Engineer: The target is an OmpH family outer membrane protein from Hymenobacteraceae, with this sequence: MLLLSLFLVSNLSQAQTPITQVHKAADKLTREMVSVLQLNEADAVQLYKYNRERFTKLATLQQQAAQLTQRQEDLKRSQLEQEYHERIFRILNAQQYVQYKRFKESRREFTQPTQVMASLGR

The starting minibinder is: DEEEEEIEEGAEGGVFYLRKNEFLLLVQEFLNALTEFFEKYGGKYQDEANEVIEASQKVLESRDEEELEEAKEKIYKFLEKIRSA

The two are predicted to dock like this:
Amino acid sequence: MLLLSLFLVSNLSQAQTPITQVHKAADKLTREMVSVLQLNEADAVQLYKYNRERFTKLATLQQQAAQLTQRQEDLKRSQLEQEYHERIFRILNAQQYVQYKRFKESRREFTQPTQVMASLGR
Amino acid sequence: DEEEEEIEEGAEGGVFYLRKNEFLLLVQEFLNALTEFFEKYGGKYQDEANEVIEASQKVLESRDEEELEEAKEKIYKFLEKIRSA
């Protein structure tokens, strides 16, 4: 009886992706981007911040998704992606930007962000 | 008339914000075209492309209308150059 009641309330413990898992995924992506784009140390530090912020915002959006229409969710996602792209644009030169666009096309973190964030919450 | 001018200035936070959003769309067009050009021709004109990027990055920091118009001109000239190549 009590155990079943605790199980039914256990959805509270499943409501949030741990921030450590979010940051771990963001840092893994950043290390790969630093290598591919050949970023110097200063730009790499900024990219760690930008990717952690992007992943955190995506995780927050996913937690809010049940309370949003699909249009609202798409708009919020578009806005946070635009913010991220503007930050990236500020630190890349022309060749690095071209490499960045090619990298994005091959990575699920950019092509299927909703699915990636869902896999982190498991 | 005056009500329209006041509404535009007060409601939009300034005409510059609207120009910045249009400028960001132009920057996106430039970057897409640059990517396609570099895929076909390697790093041809990369020094000039970097000058356009630096001018555009400066506009995003300063919000200076004169710098915005200068950056737009550089973008249009570069696009014309690579589209005629």

Analyst: All structures and binding effects discussed here are computed, and none is measured.

Engineer: With the starting binder as the reference, what does T35->S/E61->Q do?

Analyst: Predicted binding is reduced. T35, in the binder's second helix, rests against target V98 and K101, which the smaller serine hardly reaches. Binder position 61 has no lasting contact either way, so the missing methyl group is the likelier cause.

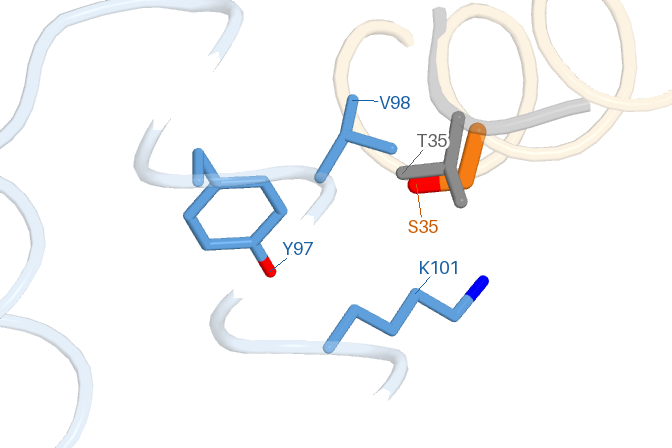
T35->S beside target Y97, V98 and K101, with the old side chain gray, the new one orange and target residues blue. In every panel, a dashed line is a polar contact in that particular model; the description keeps to bonds found in a majority of the models.

Engineer: What about I53->W/L60->Q, in the third helix?

Analyst: That design is far less likely to bind, by the model. Binder I53 and L60 both lie against target F89, and I53 also meets target A94. The mutant has no reliable placement, so crowding by tryptophan and the loss of a nonpolar leucine are only possible explanations.

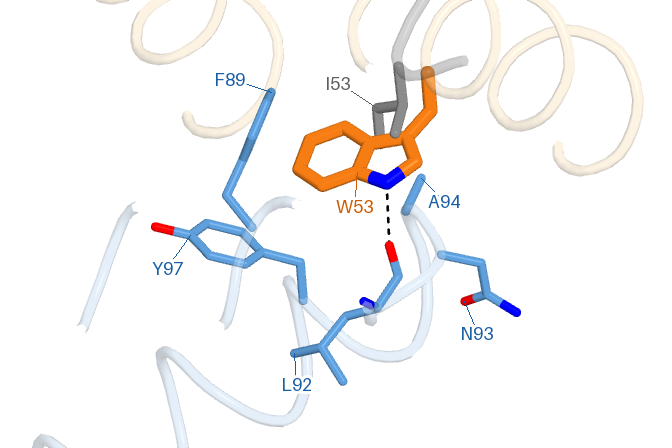
I53->W with target F89, L92, N93, A94 and Y97.

Engineer: How does T35->I/A49->K fare?

Analyst: Predicted binding drops sharply. In the reference, binder T35 meets target V98 and K101, while binder A49, in the third helix, grazes target A94. A long, charged lysine may not fit there, but the new complex is too uncertain to blame either mutation.

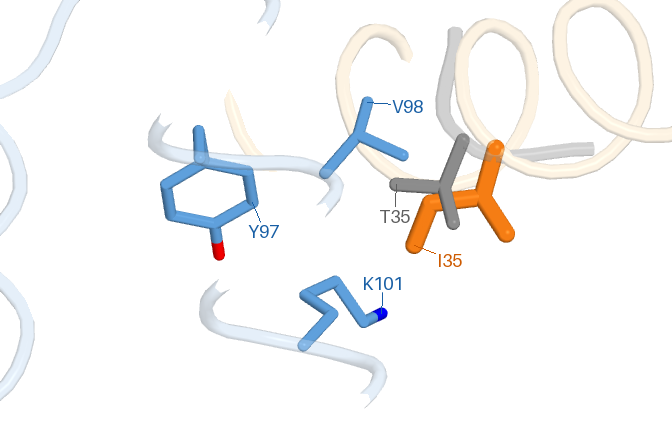
T35->I laid onto the reference's pose, near target Y97, V98 and K101.

Engineer: And L31->E/T35->D, both in the second helix?

Analyst: Predicted binding is greatly reduced. Binder L31 normally covers target F89 and Y97, beside the patch under binder T35. No dependable arrangement emerges for the mutant. Burying carboxylates against this largely nonpolar surface is probably costly, even with target K101 nearby.

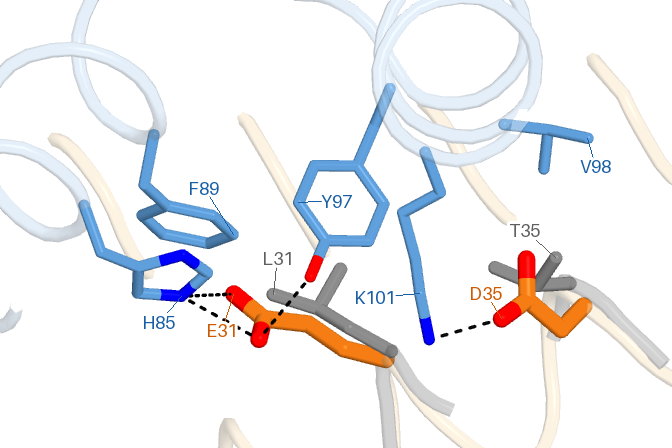
L31->E/T35->D with target H85, F89, Y97, V98 and K101.

Engineer: At the same positions, what does L31->M/T35->V give?

Analyst: It is less likely to bind, by the model. Methionine still meets target F89 and Y97, and valine still meets target V98 and K101. The contacts do not explain the loss.

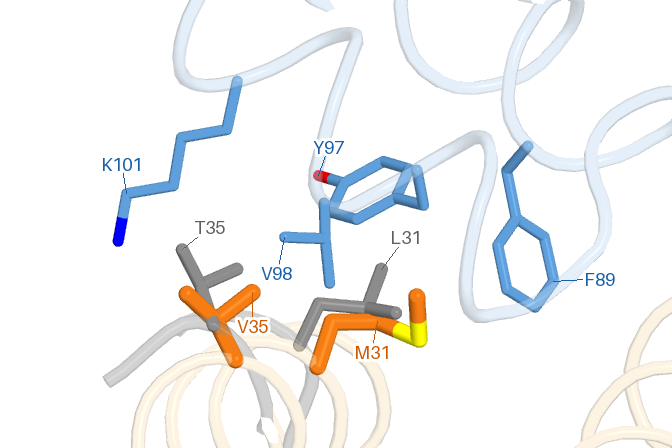
L31->M/T35->V with target F89, Y97, V98 and K101.

Engineer: What happens with N32->W/S56->H?

Analyst: Predicted binding falls steeply. Binder N32, in the second helix, hydrogen-bonds to target K101, and binder S56, in the third, sits against target F89. Both replacements are bulkier and might obstruct the fit, though the mutant cannot be placed reliably.

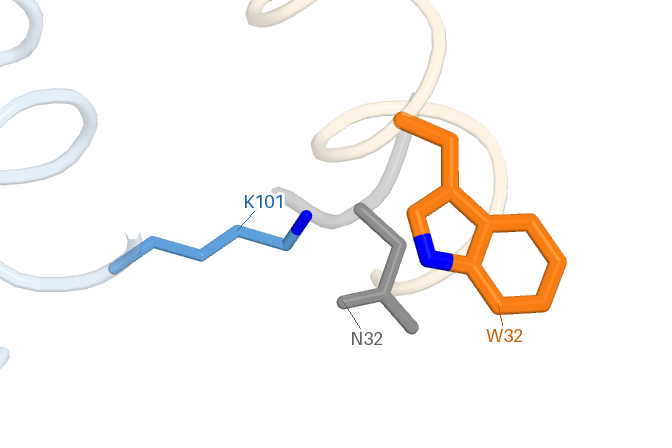
N32->W beside target K101.

Engineer: How about N32->S/F38->L?

Analyst: By the model, it is much less likely to bind, and its contacts are uncertain. Serine may be too short for asparagine's hydrogen bond to target K101. Further along the second helix, leucine may not replace the ring that covers target A94, Q95 and V98.

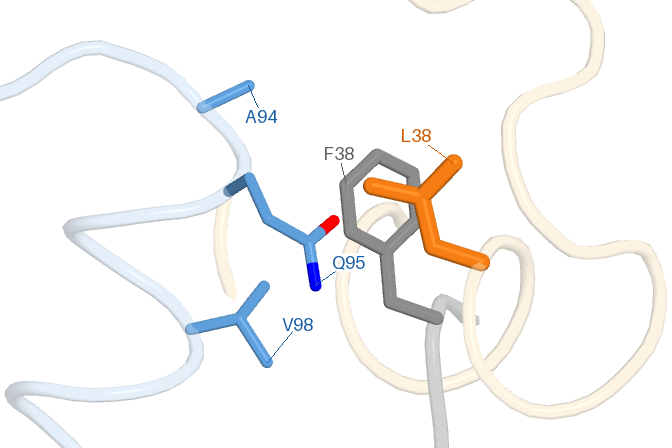
F38->L with target A94, Q95 and V98.

Engineer: What comes of I53->F/L60->N?

Analyst: Predicted binding is reduced. Phenylalanine keeps target F89 and A94 and adds target L92, N93 and Y97, but asparagine only brushes target F89, where leucine sat snugly. Binder T35, S56 and Q57 also lose their packing against target K101, F89 and R90, respectively. Extra contact in one spot seems to come with a poorer fit elsewhere.

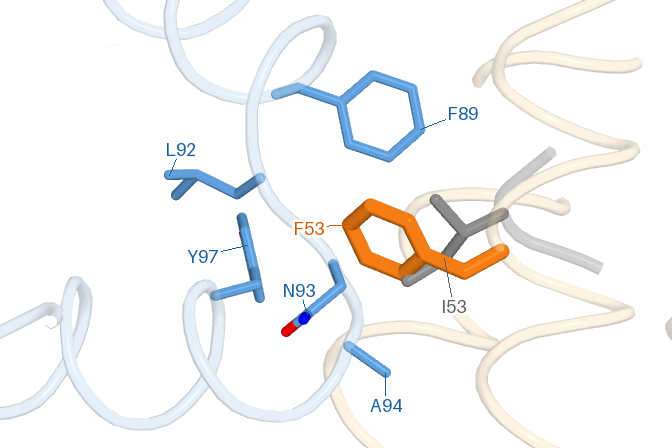
I53->F among target F89, L92, N93, A94 and Y97.

Engineer: And L60->V/E61->F, neighbours in the third helix?

Analyst: This design is less likely to bind, by the model, and has no trustworthy placement. Valine may fall short of target F89, which leucine reaches. Binder E61 has no stable contact to lose, but an effect of the new ring cannot be excluded.

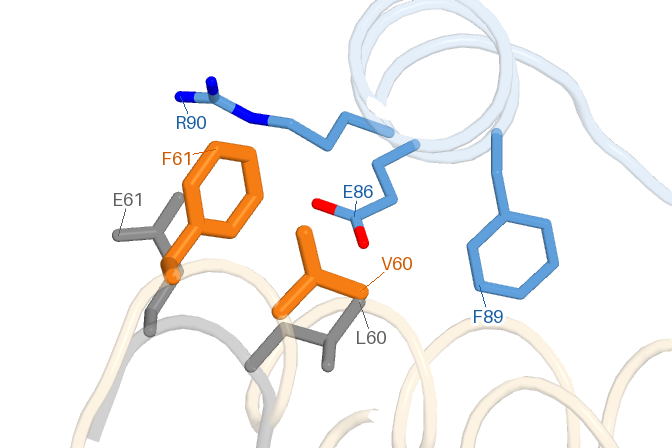
L60->V/E61->F with target E86, F89 and R90.

Engineer: What does L31->I/L34->M do in the second helix?

Analyst: It lowers predicted binding. Isoleucine retains target F89 and Y97, and methionine retains target A94. However, binder F38 loses its contact with target A94, which suggests that the new shapes disturb nearby packing.

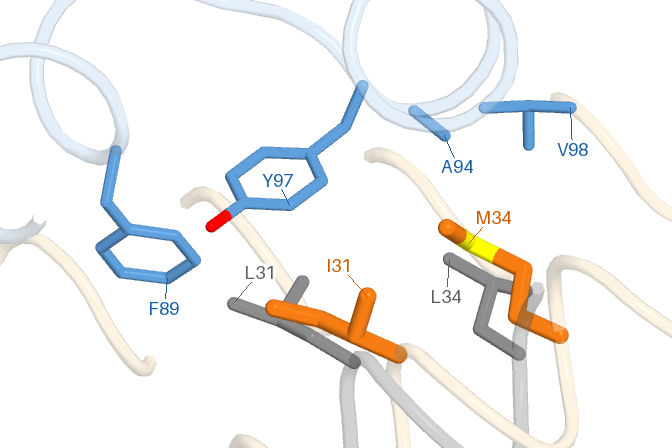
L31->I/L34->M with target F89, A94, Y97 and V98.

Engineer: How does L34->F/F38->Y fare?

Analyst: Predicted binding is improved, and this design becomes the reference. Binder F34 reaches target V98 as well as leucine's partner, A94. Binder Y38 keeps target V98 but gives up A94 and Q95, while binder K20 gains a salt bridge to target E86. The ring at 34 may fill the nonpolar patch better, although neither mutation is tested alone.

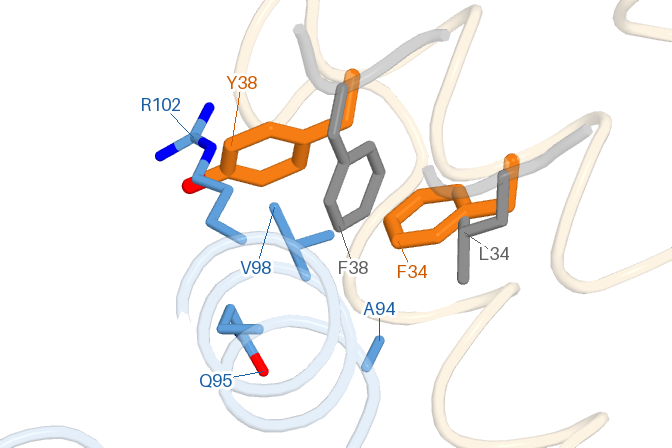
L34->F/F38->Y with target A94, Q95, V98 and R102.

Engineer: On that reference, what about T35->V/Q46->L?

Analyst: It is more likely to bind, by the model, so both mutations carry forward. Threonine here leans only on target K101, whereas valine also meets target Y97 and V98. In the third helix, leucine settles against target A94 and Q95, which glutamine now just skims. Better nonpolar packing plausibly outweighs the loss of binder K20's salt bridge. The same valine appears in the poorer L31->M/T35->V design, so the accompanying mutation or the surroundings seem to matter.

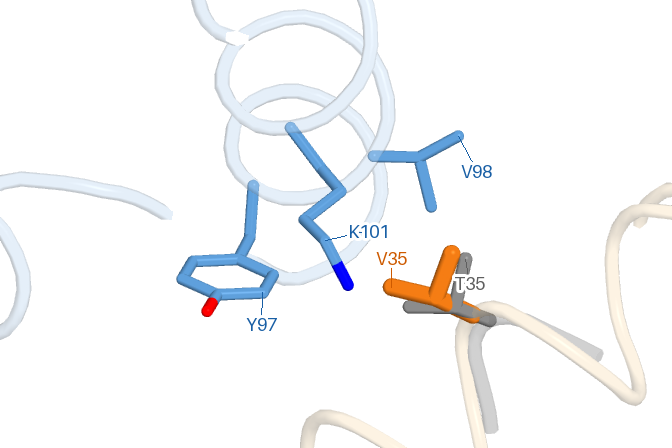
T35->V with target Y97, V98 and K101.

Engineer: What follows from L31->A/N32->D?

Analyst: Predicted binding is reduced. Aspartate forms a salt bridge with target K101, which asparagine scarcely touches in this reference. Alanine, though, keeps only target Y97 and loses F89. The charge pair apparently cannot make up for that lost packing.

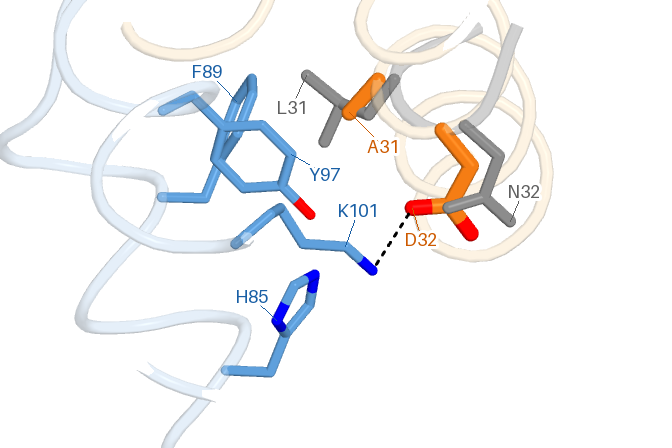
L31->A/N32->D with target H85, F89, Y97 and K101.

Engineer: And D1->S/Q28->F?

Analyst: Predicted binding improves, making this the reference. Binder Q28, in the second helix, hydrogen-bonds to target H85 and Y97 and lies against H85. Phenylalanine gives up those bonds but stays against the histidine, and binder K20 regains its salt bridge to target E86. Binder position 1, in a loop, has no persistent contact either way, so the new ring is the likelier contributor, though it is not isolated.

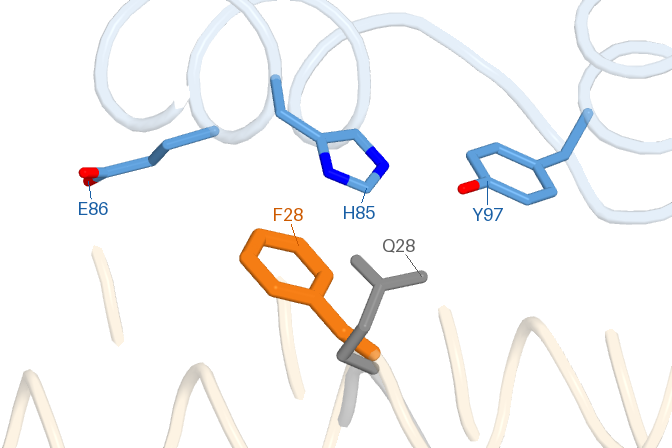
Q28->F with target H85, E86 and Y97.

Engineer: What does I53->V/L79->K give?

Analyst: Predicted binding is about the same, so the reference stays. Valine preserves isoleucine's contacts with target F89 and A94, and binder F28 gains contact with target F89. Binder position 79, in the fourth helix, engages the target in neither form.

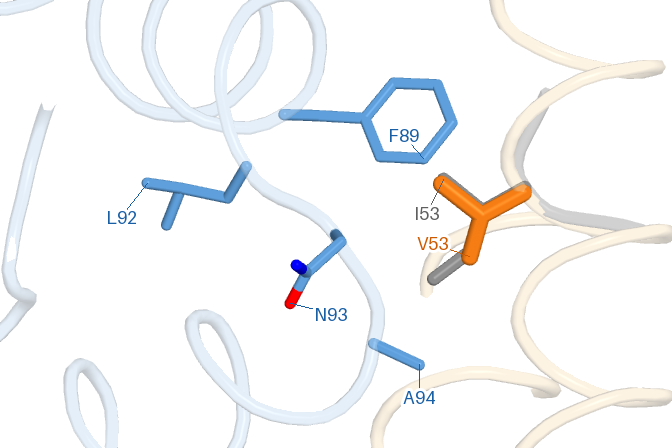
I53->V with target F89, L92, N93 and A94.

Engineer: How about K44->L/L79->K?

Analyst: Predicted binding is essentially unchanged, and neither mutation is kept. Binder positions 44, in a loop, and 79 make no steady contact before or after, which probably explains it.

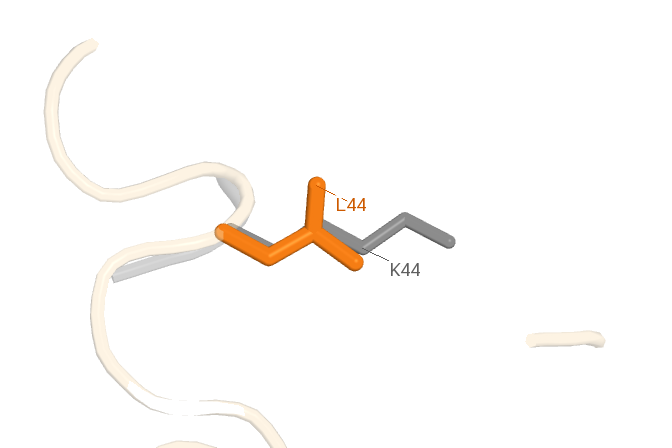
K44->L, with no target residue close enough to draw.

Engineer: Which design is best overall?

Analyst: The one carrying D1->S/Q28->F/L34->F/T35->V/F38->Y/Q46->L. By the model, it is far more likely to bind than the starting design, and its interface is predicted with confidence. Its sequence is: SEEEEEIEEGAEGGVFYLRKNEFLLLVFEFLNAFVEFYEKYGGKYLDEANEVIEASQKVLESRDEEELEEAKEKIYKFLEKIRSA

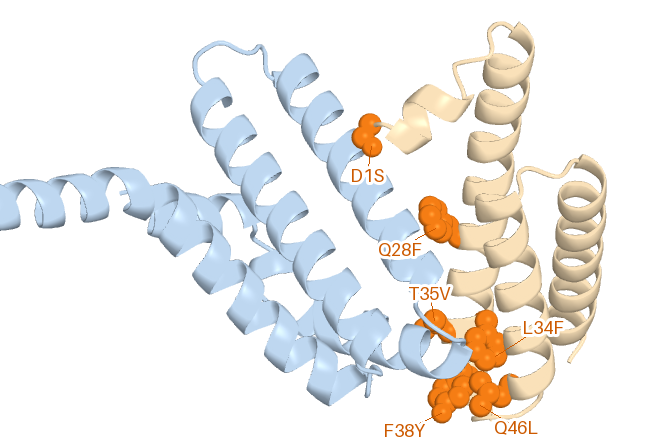
The whole final complex, with the target pale blue, the binder pale orange and side chains that differ from the start as orange spheres.

Engineer: So what does this target want from a binder?

Analyst: The predictions favor a largely nonpolar face across the binder's second and third helices. Binder V27, L31, I53, S56 and L60 surround target F89. Leucine fares best at 31 and 60, and isoleucine or valine suits 53. The target's A94, Q95, Y97 and V98 patch takes aromatic rings at binder 34 and 38, valine at 35 and leucine at 46, while binder F28 covers target H85.

Polar contacts frame that face. Binder N50 and Q57 hydrogen-bond to the target backbone, binder N32 bonds to target K101, and binder K20 and E39 pair with target E86 and R102, respectively. Of these, only position 32 is varied.

Because the mutations come in pairs, warnings about single positions are inferences. Still, the predictions favor avoiding charges at binder 31, 35 and 49, rings at 32, 53 and 56, and smaller side chains at 31, 35, 38 and 60.